# Mutating a nanobody against a DNA ligase BRCT domain

The target is the BRCT domain of DNA ligase from Mycoplasma capricolum subsp. capricolum.

Target sequence: NSDSIIANKTFVITGTLTRPREEFKTLIENNAGKISGSISKQTDYLLAGNNVGSKLEKAKKLGVIIIDEQQFFDLLKSEKG

Starting nanobody, numbered sequentially along the chain: QVQLQQSGGGLVQAGGSLRLSCAASGRFLSRADMGWFRQAPGKEREFVGGINIIDGRITYADSVRGRFTISRDDAKATVYLQMNSLKPEDTAVYYCATSYVLGYDLGEEDFDIWGQGTQVTVSS

Computed backbone of the complex, before any changes:
Amino acid sequence: NSDSIIANKTFVITGTLTRPREEFKTLIENNAGKISGSISKQTDYLLAGNNVGSKLEKAKKLGVIIIDEQQFFDLLKSEKG
Amino acid sequence: QVQLQQSGGGLVQAGGSLRLSCAASGRFLSRADMGWFRQAPGKEREFVGGINIIDGRITYADSVRGRFTISRDDAKATVYLQMNSLKPEDTAVYYCATSYVLGYDLGEEDFDIWGQGTQVTVSS
């Protein structure tokens, strides 16, 4: 869905989520978002579950926004103005 | 660590205009909530306006609605506060603020990264 706020945004998923990671990957890709295995300056959002390890601090150092599952679903419901 | 760099303030006569800038490294401000706050001498810091990413909304305090405009230049990762029709009561130190996390409110406590402040003085 190219009208989604997450269209053309790059996500990294980390930690333990309440649903399978493949479900989040599918949701992101169906809304024209992208998934990366590594955090970089090109990453827009870190979708963080529990037990996130070192990726949280790396996200802060690289200026990557951190979101939880509820915020992710709220972003999916939102449209670009 | 993300840092905010503010610029733009100064002295202006009532009725005049100023534009404040708030920039962060990378593309941070293009995807983050942000707020503009101000604090006049002897008063508490108050909300001026801000951007909420989740609902795409820009919100203004009633005291500045119609006079101030927030805009964002995504290419420069810079947010601006255009202040028109300035009044002496707009005299304050202005702060931009943002957060590593997204939220649903733009209150002072919802932000954890703050600029150092920019003085705006409006003379009568």

All structures and binding effects described here are computed, and none is measured.

1. Here arginine in place of the binder's Leu102 sharply lowers predicted binding. Leu102, in CDR3, rests against the target's Ile65, Ile67 and Leu75, while its backbone hydrogen-bonds to target Gln71. The arginine design has no reliable binding pose, probably because a long, charged side chain suits this hydrophobic patch poorly. The starting nanobody remains the working design.

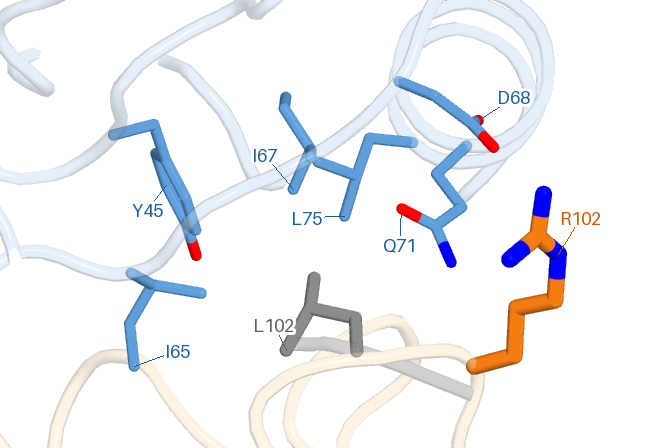
Arginine in place of Leu102, overlaid on the earlier pose near target Ile65, Ile67 and Leu75, with the old side chain gray, the new one orange and target residues blue. Each close-up shows one of several predicted models, with close polar atoms joined by dashes; the discussion ignores those that don't recur across predictions.

2. What tyrosine in place of Asp55 does, basically, is boost predicted binding. At this CDR2 position, both residues only graze the target's Ser78, so the contacts do not explain the gain. One possibility is that removing a negative charge helps near a target segment that carries Asp74 and Glu79. Tyr55 enters the working design.

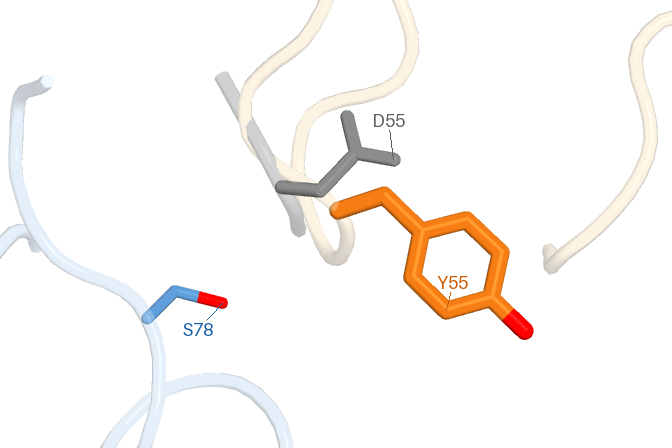
Tyrosine in place of Asp55, beside target Ser78.

3. Here tyrosine in place of Leu102 is examined. Predicted binding to the target is greatly diminished by it. Leucine fits against target Ile65, Ile67 and Leu75, whereas the tyrosine design cannot be placed with confidence. A rigid ring with a polar tip may match that surface less well than a branched aliphatic chain. Leu102 stays.

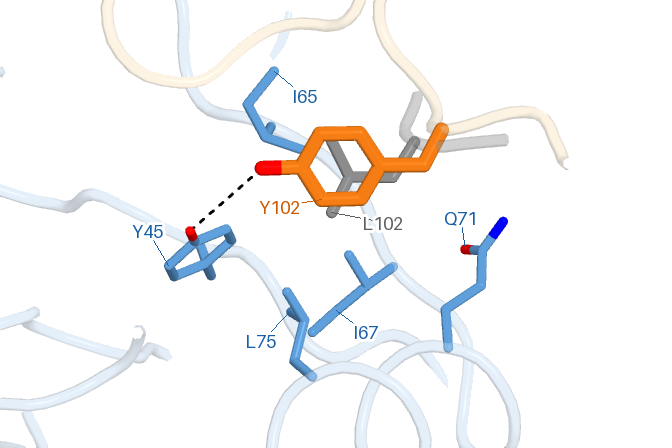
Tyrosine in place of Leu102, with target Tyr45, Ile65, Ile67 and Leu75.

4. Here glycine in place of Arg27, with phenylalanine in place of both Ile54 and Tyr104, strongly lowers predicted binding. In the working design, Arg27 of CDR1 forms a salt bridge with target Asp44, Ile54 of CDR2 lies against target Gln71 and Leu75, and Tyr104 of CDR3 hydrogen-bonds to target Asp74. The mutations remove a charge and a hydroxyl and add bulk at position 54. No dependable pose results, the causes cannot be separated, and all three are dropped.

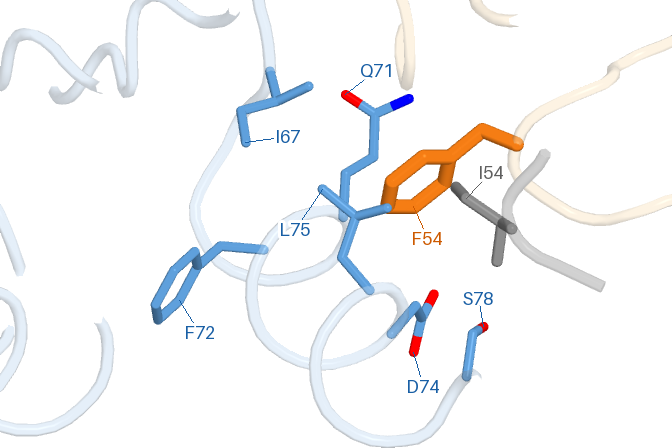
Phenylalanine in place of Ile54, with target Gln71, Asp74, Leu75 and Ser78.

5. What methionine in place of Arg27, leucine in place of Ile54 and threonine in place of Tyr100 do together is greatly reduce predicted binding. The pose becomes uncertain. Methionine cannot form a salt bridge with target Asp44, leucine changes the shape presented to target Gln71 and Leu75, and threonine lacks the ring that Tyr100, in CDR3, offers to target Lys60. Any of these could matter, and the working design is unchanged.

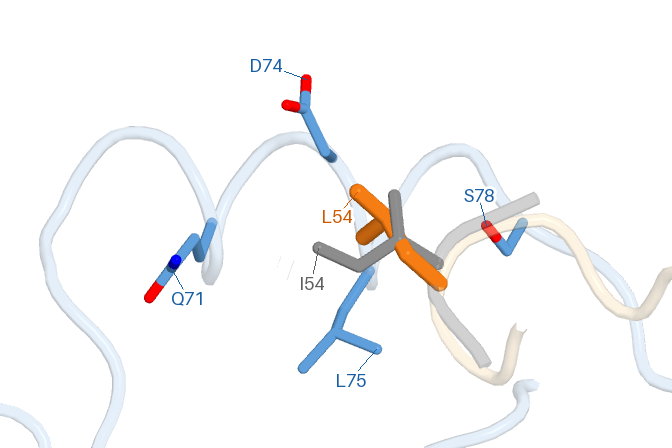
Leucine in place of Ile54, overlaid on the earlier pose near target Gln71, Asp74 and Leu75.

6. Here glutamine in place of Arg31, glycine in place of Ala32 and tryptophan in place of Tyr55 are examined. Predicted binding is diminished by them. Arg31, in CDR1, forms a salt bridge with target Asp44, bonds to the target backbone at Asp44 and Gly63, and leans on target Ile65. Gln31 makes only a hydrogen bond from its backbone to target Tyr45. Positions 32 and 55 have marginal contacts before and after, so position 31 is a plausible but unproven cause. None is kept.

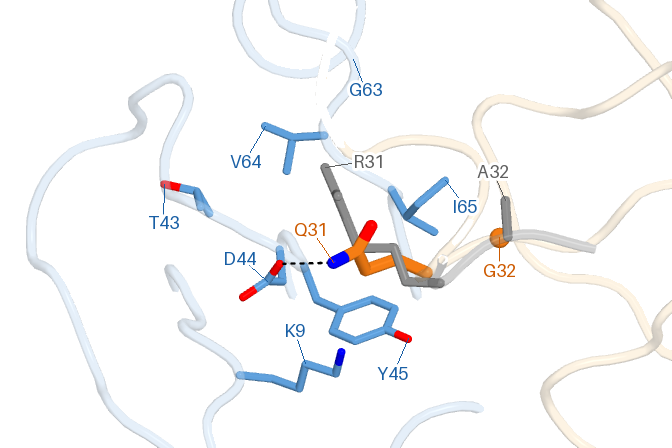
Glutamine in place of Arg31 and glycine in place of Ala32, with target Asp44, Tyr45, Gly63 and Ile65.

7. Here glycine in place of Arg31, with glutamate in place of both Asn52 and Tyr104, severely lowers predicted binding. No trustworthy pose emerges. Glycine removes the side chain that pairs with target Asp44, and Glu104 would bring a negative charge to where tyrosine meets target Asp74, which may cause repulsion. Asn52, in CDR2, has no stable contact to lose. The set is discarded.

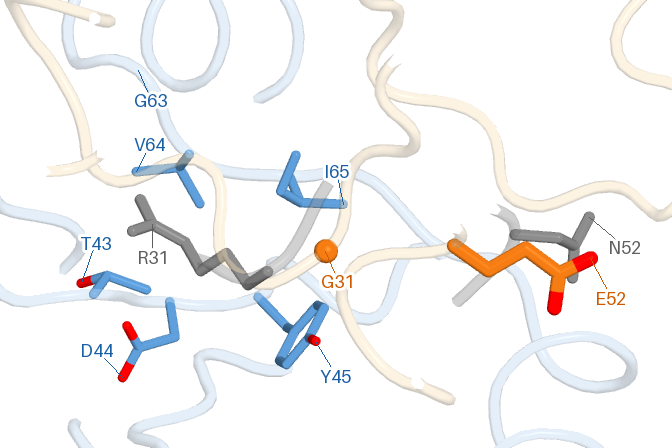
Glycine in place of Arg31 and glutamate in place of Asn52, overlaid on the earlier pose near target Asp44, Tyr45 and Ile65.

8. What tyrosine in place of Ile54 does, basically, is reduce predicted binding by a wide margin. Isoleucine nestles against target Gln71 and Leu75, and its backbone bonds to target Ser78. With tyrosine the pose is unresolved. This single mutation suggests that there is little room for an aromatic ring against the target helix, and Ile54 is retained.

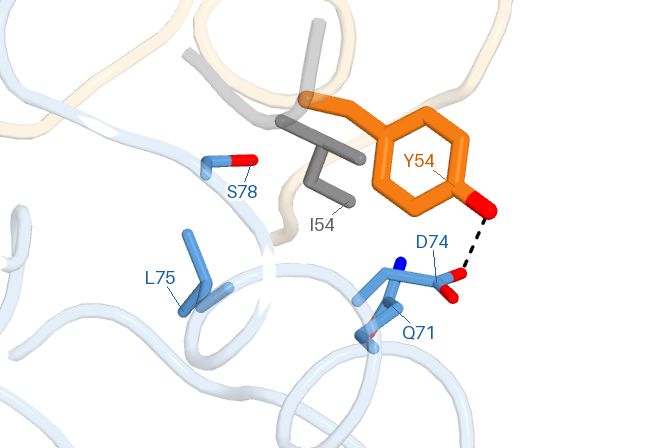
Tyrosine in place of Ile54, with target Gln71, Asp74, Leu75 and Ser78.

9. Here aspartate in place of Leu102 is examined. Predicted binding is heavily diminished by it, and the design has no convincing pose. A carboxylate in leucine's position would have to shed water without finding a polar partner among the side chains of target Ile65, Ile67 and Leu75. That likely cost fits the earlier result with arginine. Leucine stays.

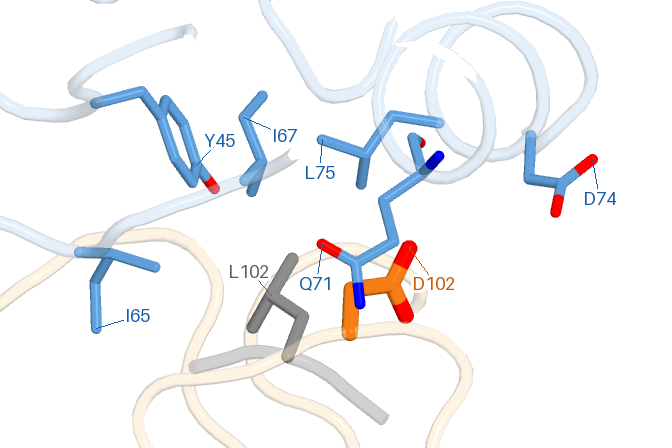
Aspartate in place of Leu102, overlaid on the earlier pose near target Ile65, Ile67, Asp74 and Leu75.

10. Here asparagine in place of Gly56, leucine in place of Ile58 and threonine in place of Val101 raise predicted binding. In CDR2, Asn56 hydrogen-bonds to the backbone of target Glu79, where glycine makes no lasting contact. Position 58 has no regular partner either way. In CDR3, valine only brushes target Ile66 and Gln71, but the similarly shaped threonine bonds to the Ile66 backbone and to Gln71. The new hydrogen bonds plausibly explain the gain, and all three mutations join the working design.

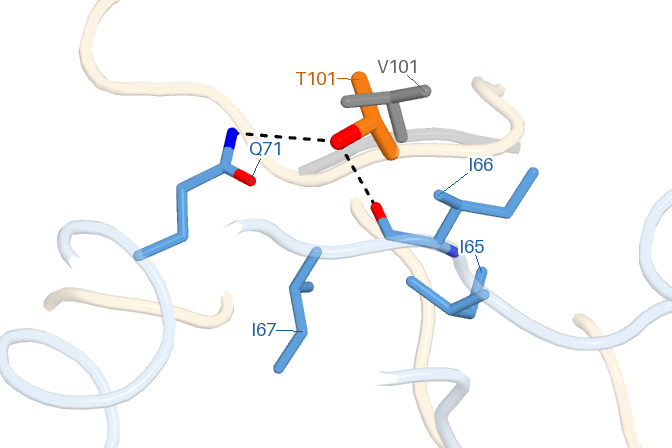
Threonine in place of Val101, with target Ile66 and Gln71.

11. What isoleucine in place of Thr101 does, basically, is reduce predicted binding. Lacking a hydroxyl, isoleucine loses both hydrogen bonds to target Ile66 and Gln71. Elsewhere, binder Arg31 loses its bonds to the target backbone at Asp44 and Gly63. Binder Tyr100 gains one to the backbone of target Lys60, apparently too little to compensate. Thr101 is kept.

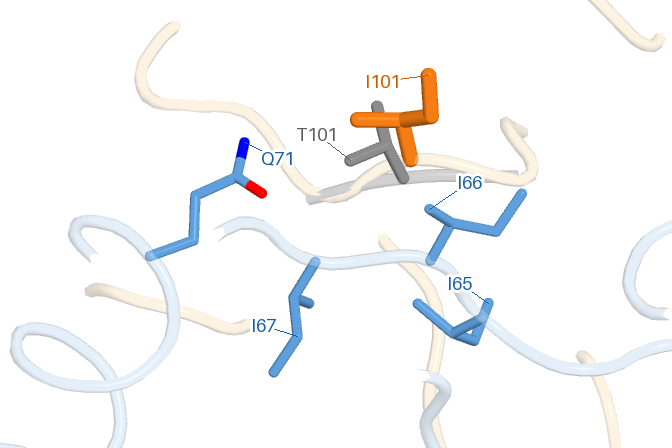
Isoleucine in place of Thr101, with target Ile66 and Gln71.

12. Here tryptophan in place of Asn56, valine in place of Leu102 and proline in place of Tyr104 are examined. Predicted binding is greatly diminished by them. Trp56 trades a hydrogen bond for packing against target Ile5, Glu79 and Lys80. Val102 keeps the backbone bond to target Gln71 but loses the hydrophobic patch, and Pro104 gives up tyrosine's contacts with target Gln71 and Asp74. Binder Arg31 and Ile54 also lose some contact. The CDR3 losses probably outweigh the new packing, and the working design stands.

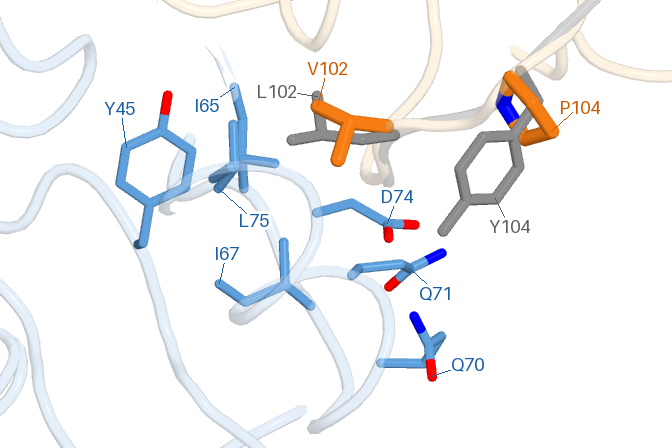
Valine in place of Leu102 and proline in place of Tyr104, with target Ile65, Ile67, Gln71, Asp74 and Leu75.

13. Here glutamine in place of Arg27, arginine in place of Phe28 and aspartate in place of Ser99 steeply lower predicted binding. No pose is well supported. Glutamine cannot keep the salt bridge to target Asp44. The other mutations introduce charges where Phe28, in CDR1, covers target Gly63 and Ile65, and where Ser99, in CDR3, skims that same isoleucine. Charge beside this nonpolar surface may be costly, and none of the three is adopted.

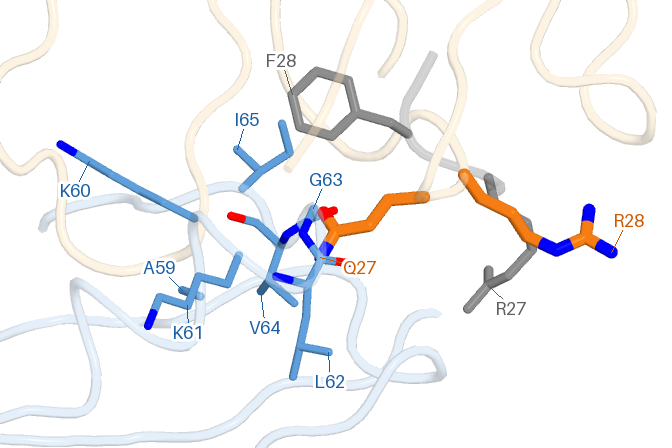
Glutamine in place of Arg27 and arginine in place of Phe28, overlaid on the earlier pose near target Lys60, Gly63 and Ile65.

14. What tyrosine in place of Leu102 does in the current working design is, again, greatly reduce predicted binding. This time there is a pose, in which tyrosine meets target Ile65, Ile67 and Leu75 and keeps the backbone bond to target Gln71, just as leucine does. The contacts therefore do not explain the loss, though touching the same residues need not mean fitting them equally well. Leu102 remains.

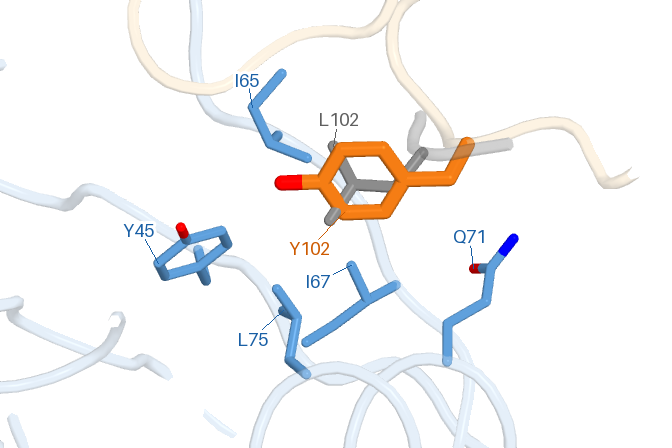
Tyrosine in place of Leu102, among target Ile65, Ile67, Gln71 and Leu75.

15. Here threonine in place of Leu102 is examined. Predicted binding is sharply diminished by it, and the binder's placement becomes doubtful. Threonine is shorter and more polar than leucine, so it probably covers target Ile65, Ile67 and Leu75 poorly. A residue that suits position 101 thus fares badly one position along. The mutation is rejected.

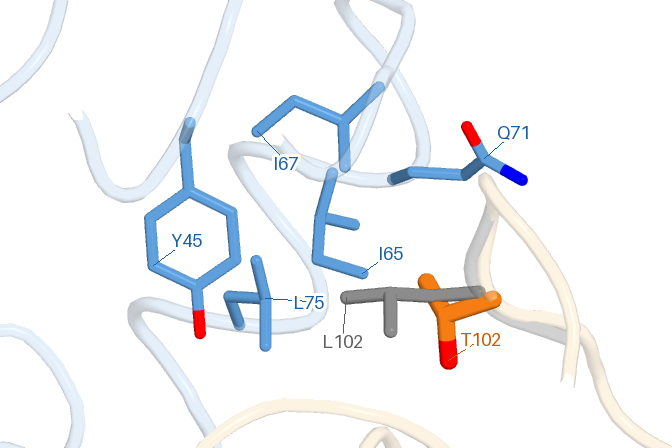
Threonine in place of Leu102, with target Ile65, Ile67 and Leu75.

16. Here tyrosine in place of Arg27, phenylalanine in place of Tyr55 and alanine in place of Leu102 greatly lower predicted binding. Tyr27 loses arginine's links to target Gln42 and Asp44, while Phe55 still only grazes target Ser78. Ala102 bonds through its backbone to target Ile66 and Gln71 but leaves the hydrophobic patch unfilled. Binder Thr101 also loses its hydrogen bonds, and Arg31 its bond to the backbone of target Asp44, so the disruption seems to spread. All three mutations are set aside.

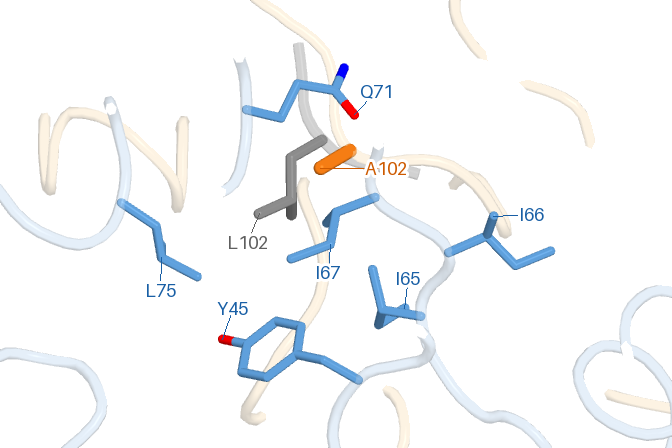
Alanine in place of Leu102, with target Ile65, Ile66, Ile67, Gln71 and Leu75.

17. What valine in place of Arg31 does, basically, is boost predicted binding. Position 31 gives up its salt bridge with target Asp44 and its bonds to the target backbone at Thr43, Asp44 and Gly63. Valine instead tucks against target Lys9, Asp44, Tyr45 and Ile65, and binder Arg27 gains packing against target Gln42. A compact side chain may fit here without the cost of desolvating and ordering an arginine, especially as Arg27 already pairs with target Asp44. Val31 enters the working design.

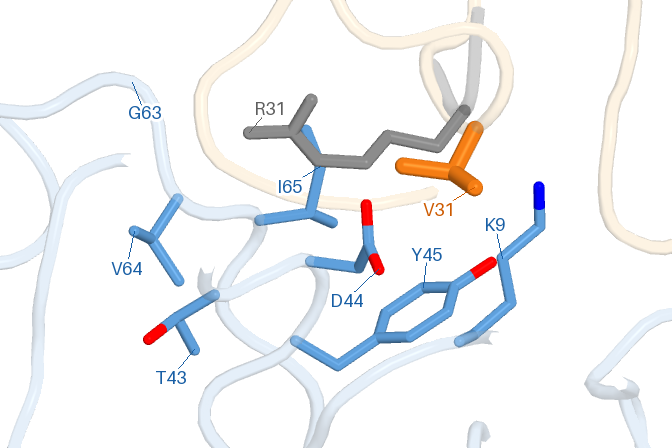
Valine in place of Arg31, with target Lys9, Asp44, Tyr45 and Ile65.

18. Here glutamine in place of Ser99 is examined. Predicted binding is diminished by it. Both residues make only glancing contact with target Ile65, so the longer side chain finds no new partner. Binder Arg27 loses its packing against target Gln42, but the contacts at position 99 itself offer no explanation. Ser99 stays.

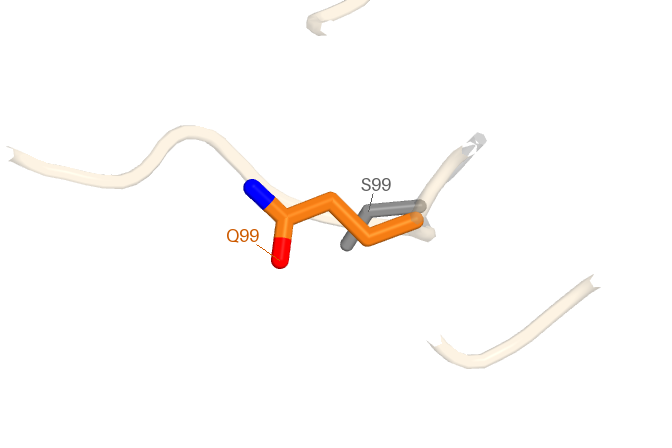
Glutamine in place of Ser99, with no target residue near enough to be drawn.

19. Here valine in place of Thr101 lowers predicted binding. The hydrogen bonds to target Ile66 and Gln71 disappear. Binder Ala32 gains packing against target Ile65, while Arg27 loses its packing against target Gln42. Since valine is nearly threonine's shape, this reversal isolates position 101 and points to the hydroxyl as the useful feature. Thr101 is retained.

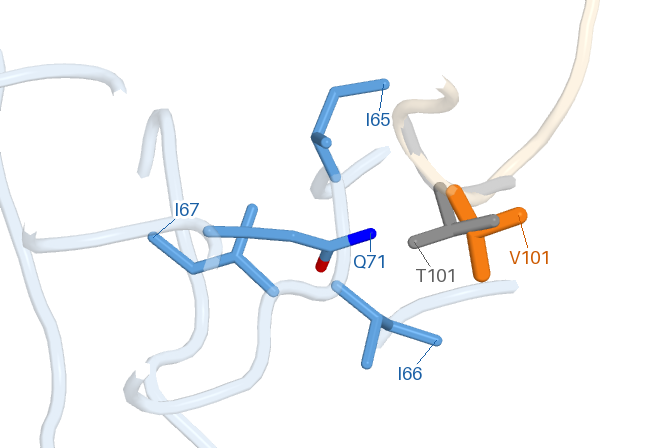
Valine in place of Thr101, with target Ile65, Ile66 and Gln71.

The best design overall is design 17, which is predicted to bind far better than the starting nanobody. It carries Val31, Tyr55, Asn56, Leu58 and Thr101.

Final sequence: QVQLQQSGGGLVQAGGSLRLSCAASGRFLSVADMGWFRQAPGKEREFVGGINIIYNRLTYADSVRGRFTISRDDAKATVYLQMNSLKPEDTAVYYCATSYTLGYDLGEEDFDIWGQGTQVTVSS

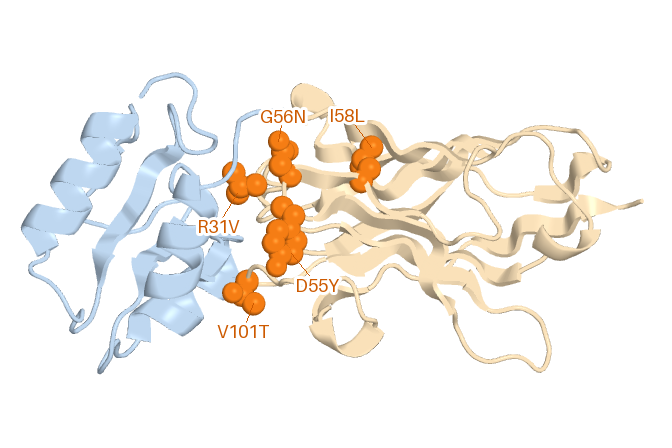
The whole final complex, with the target pale blue, the binder pale orange and the side chains that differ from the start as orange spheres.

Against this target, the predictions favor a closely fitted hydrophobic center bordered by hydrogen bonds. In CDR3, they favor leucine at 102 against target Ile65, Ile67 and Leu75, and threonine at 101 to bond with target Ile66 and Gln71. Binder Tyr100 and Tyr104 flank this pair, meeting target Lys60 and Asp74 respectively. In CDR1, compact valine is preferred to arginine at 31, while Arg27 supplies the salt bridge to target Asp44. The case for Arg27, Tyr100 and Tyr104 is less certain, because they are mutated only in combinations. In CDR2, the predictions favor isoleucine at 54 and tyrosine over aspartate at 55. Asn56 reaches the backbone of target Glu79, though neither its contribution nor that of Leu58 is isolated.

The predictions disfavor charged, aromatic or smaller residues at 102, tyrosine at 54, glutamine at 99 and loss of the hydroxyl at 101.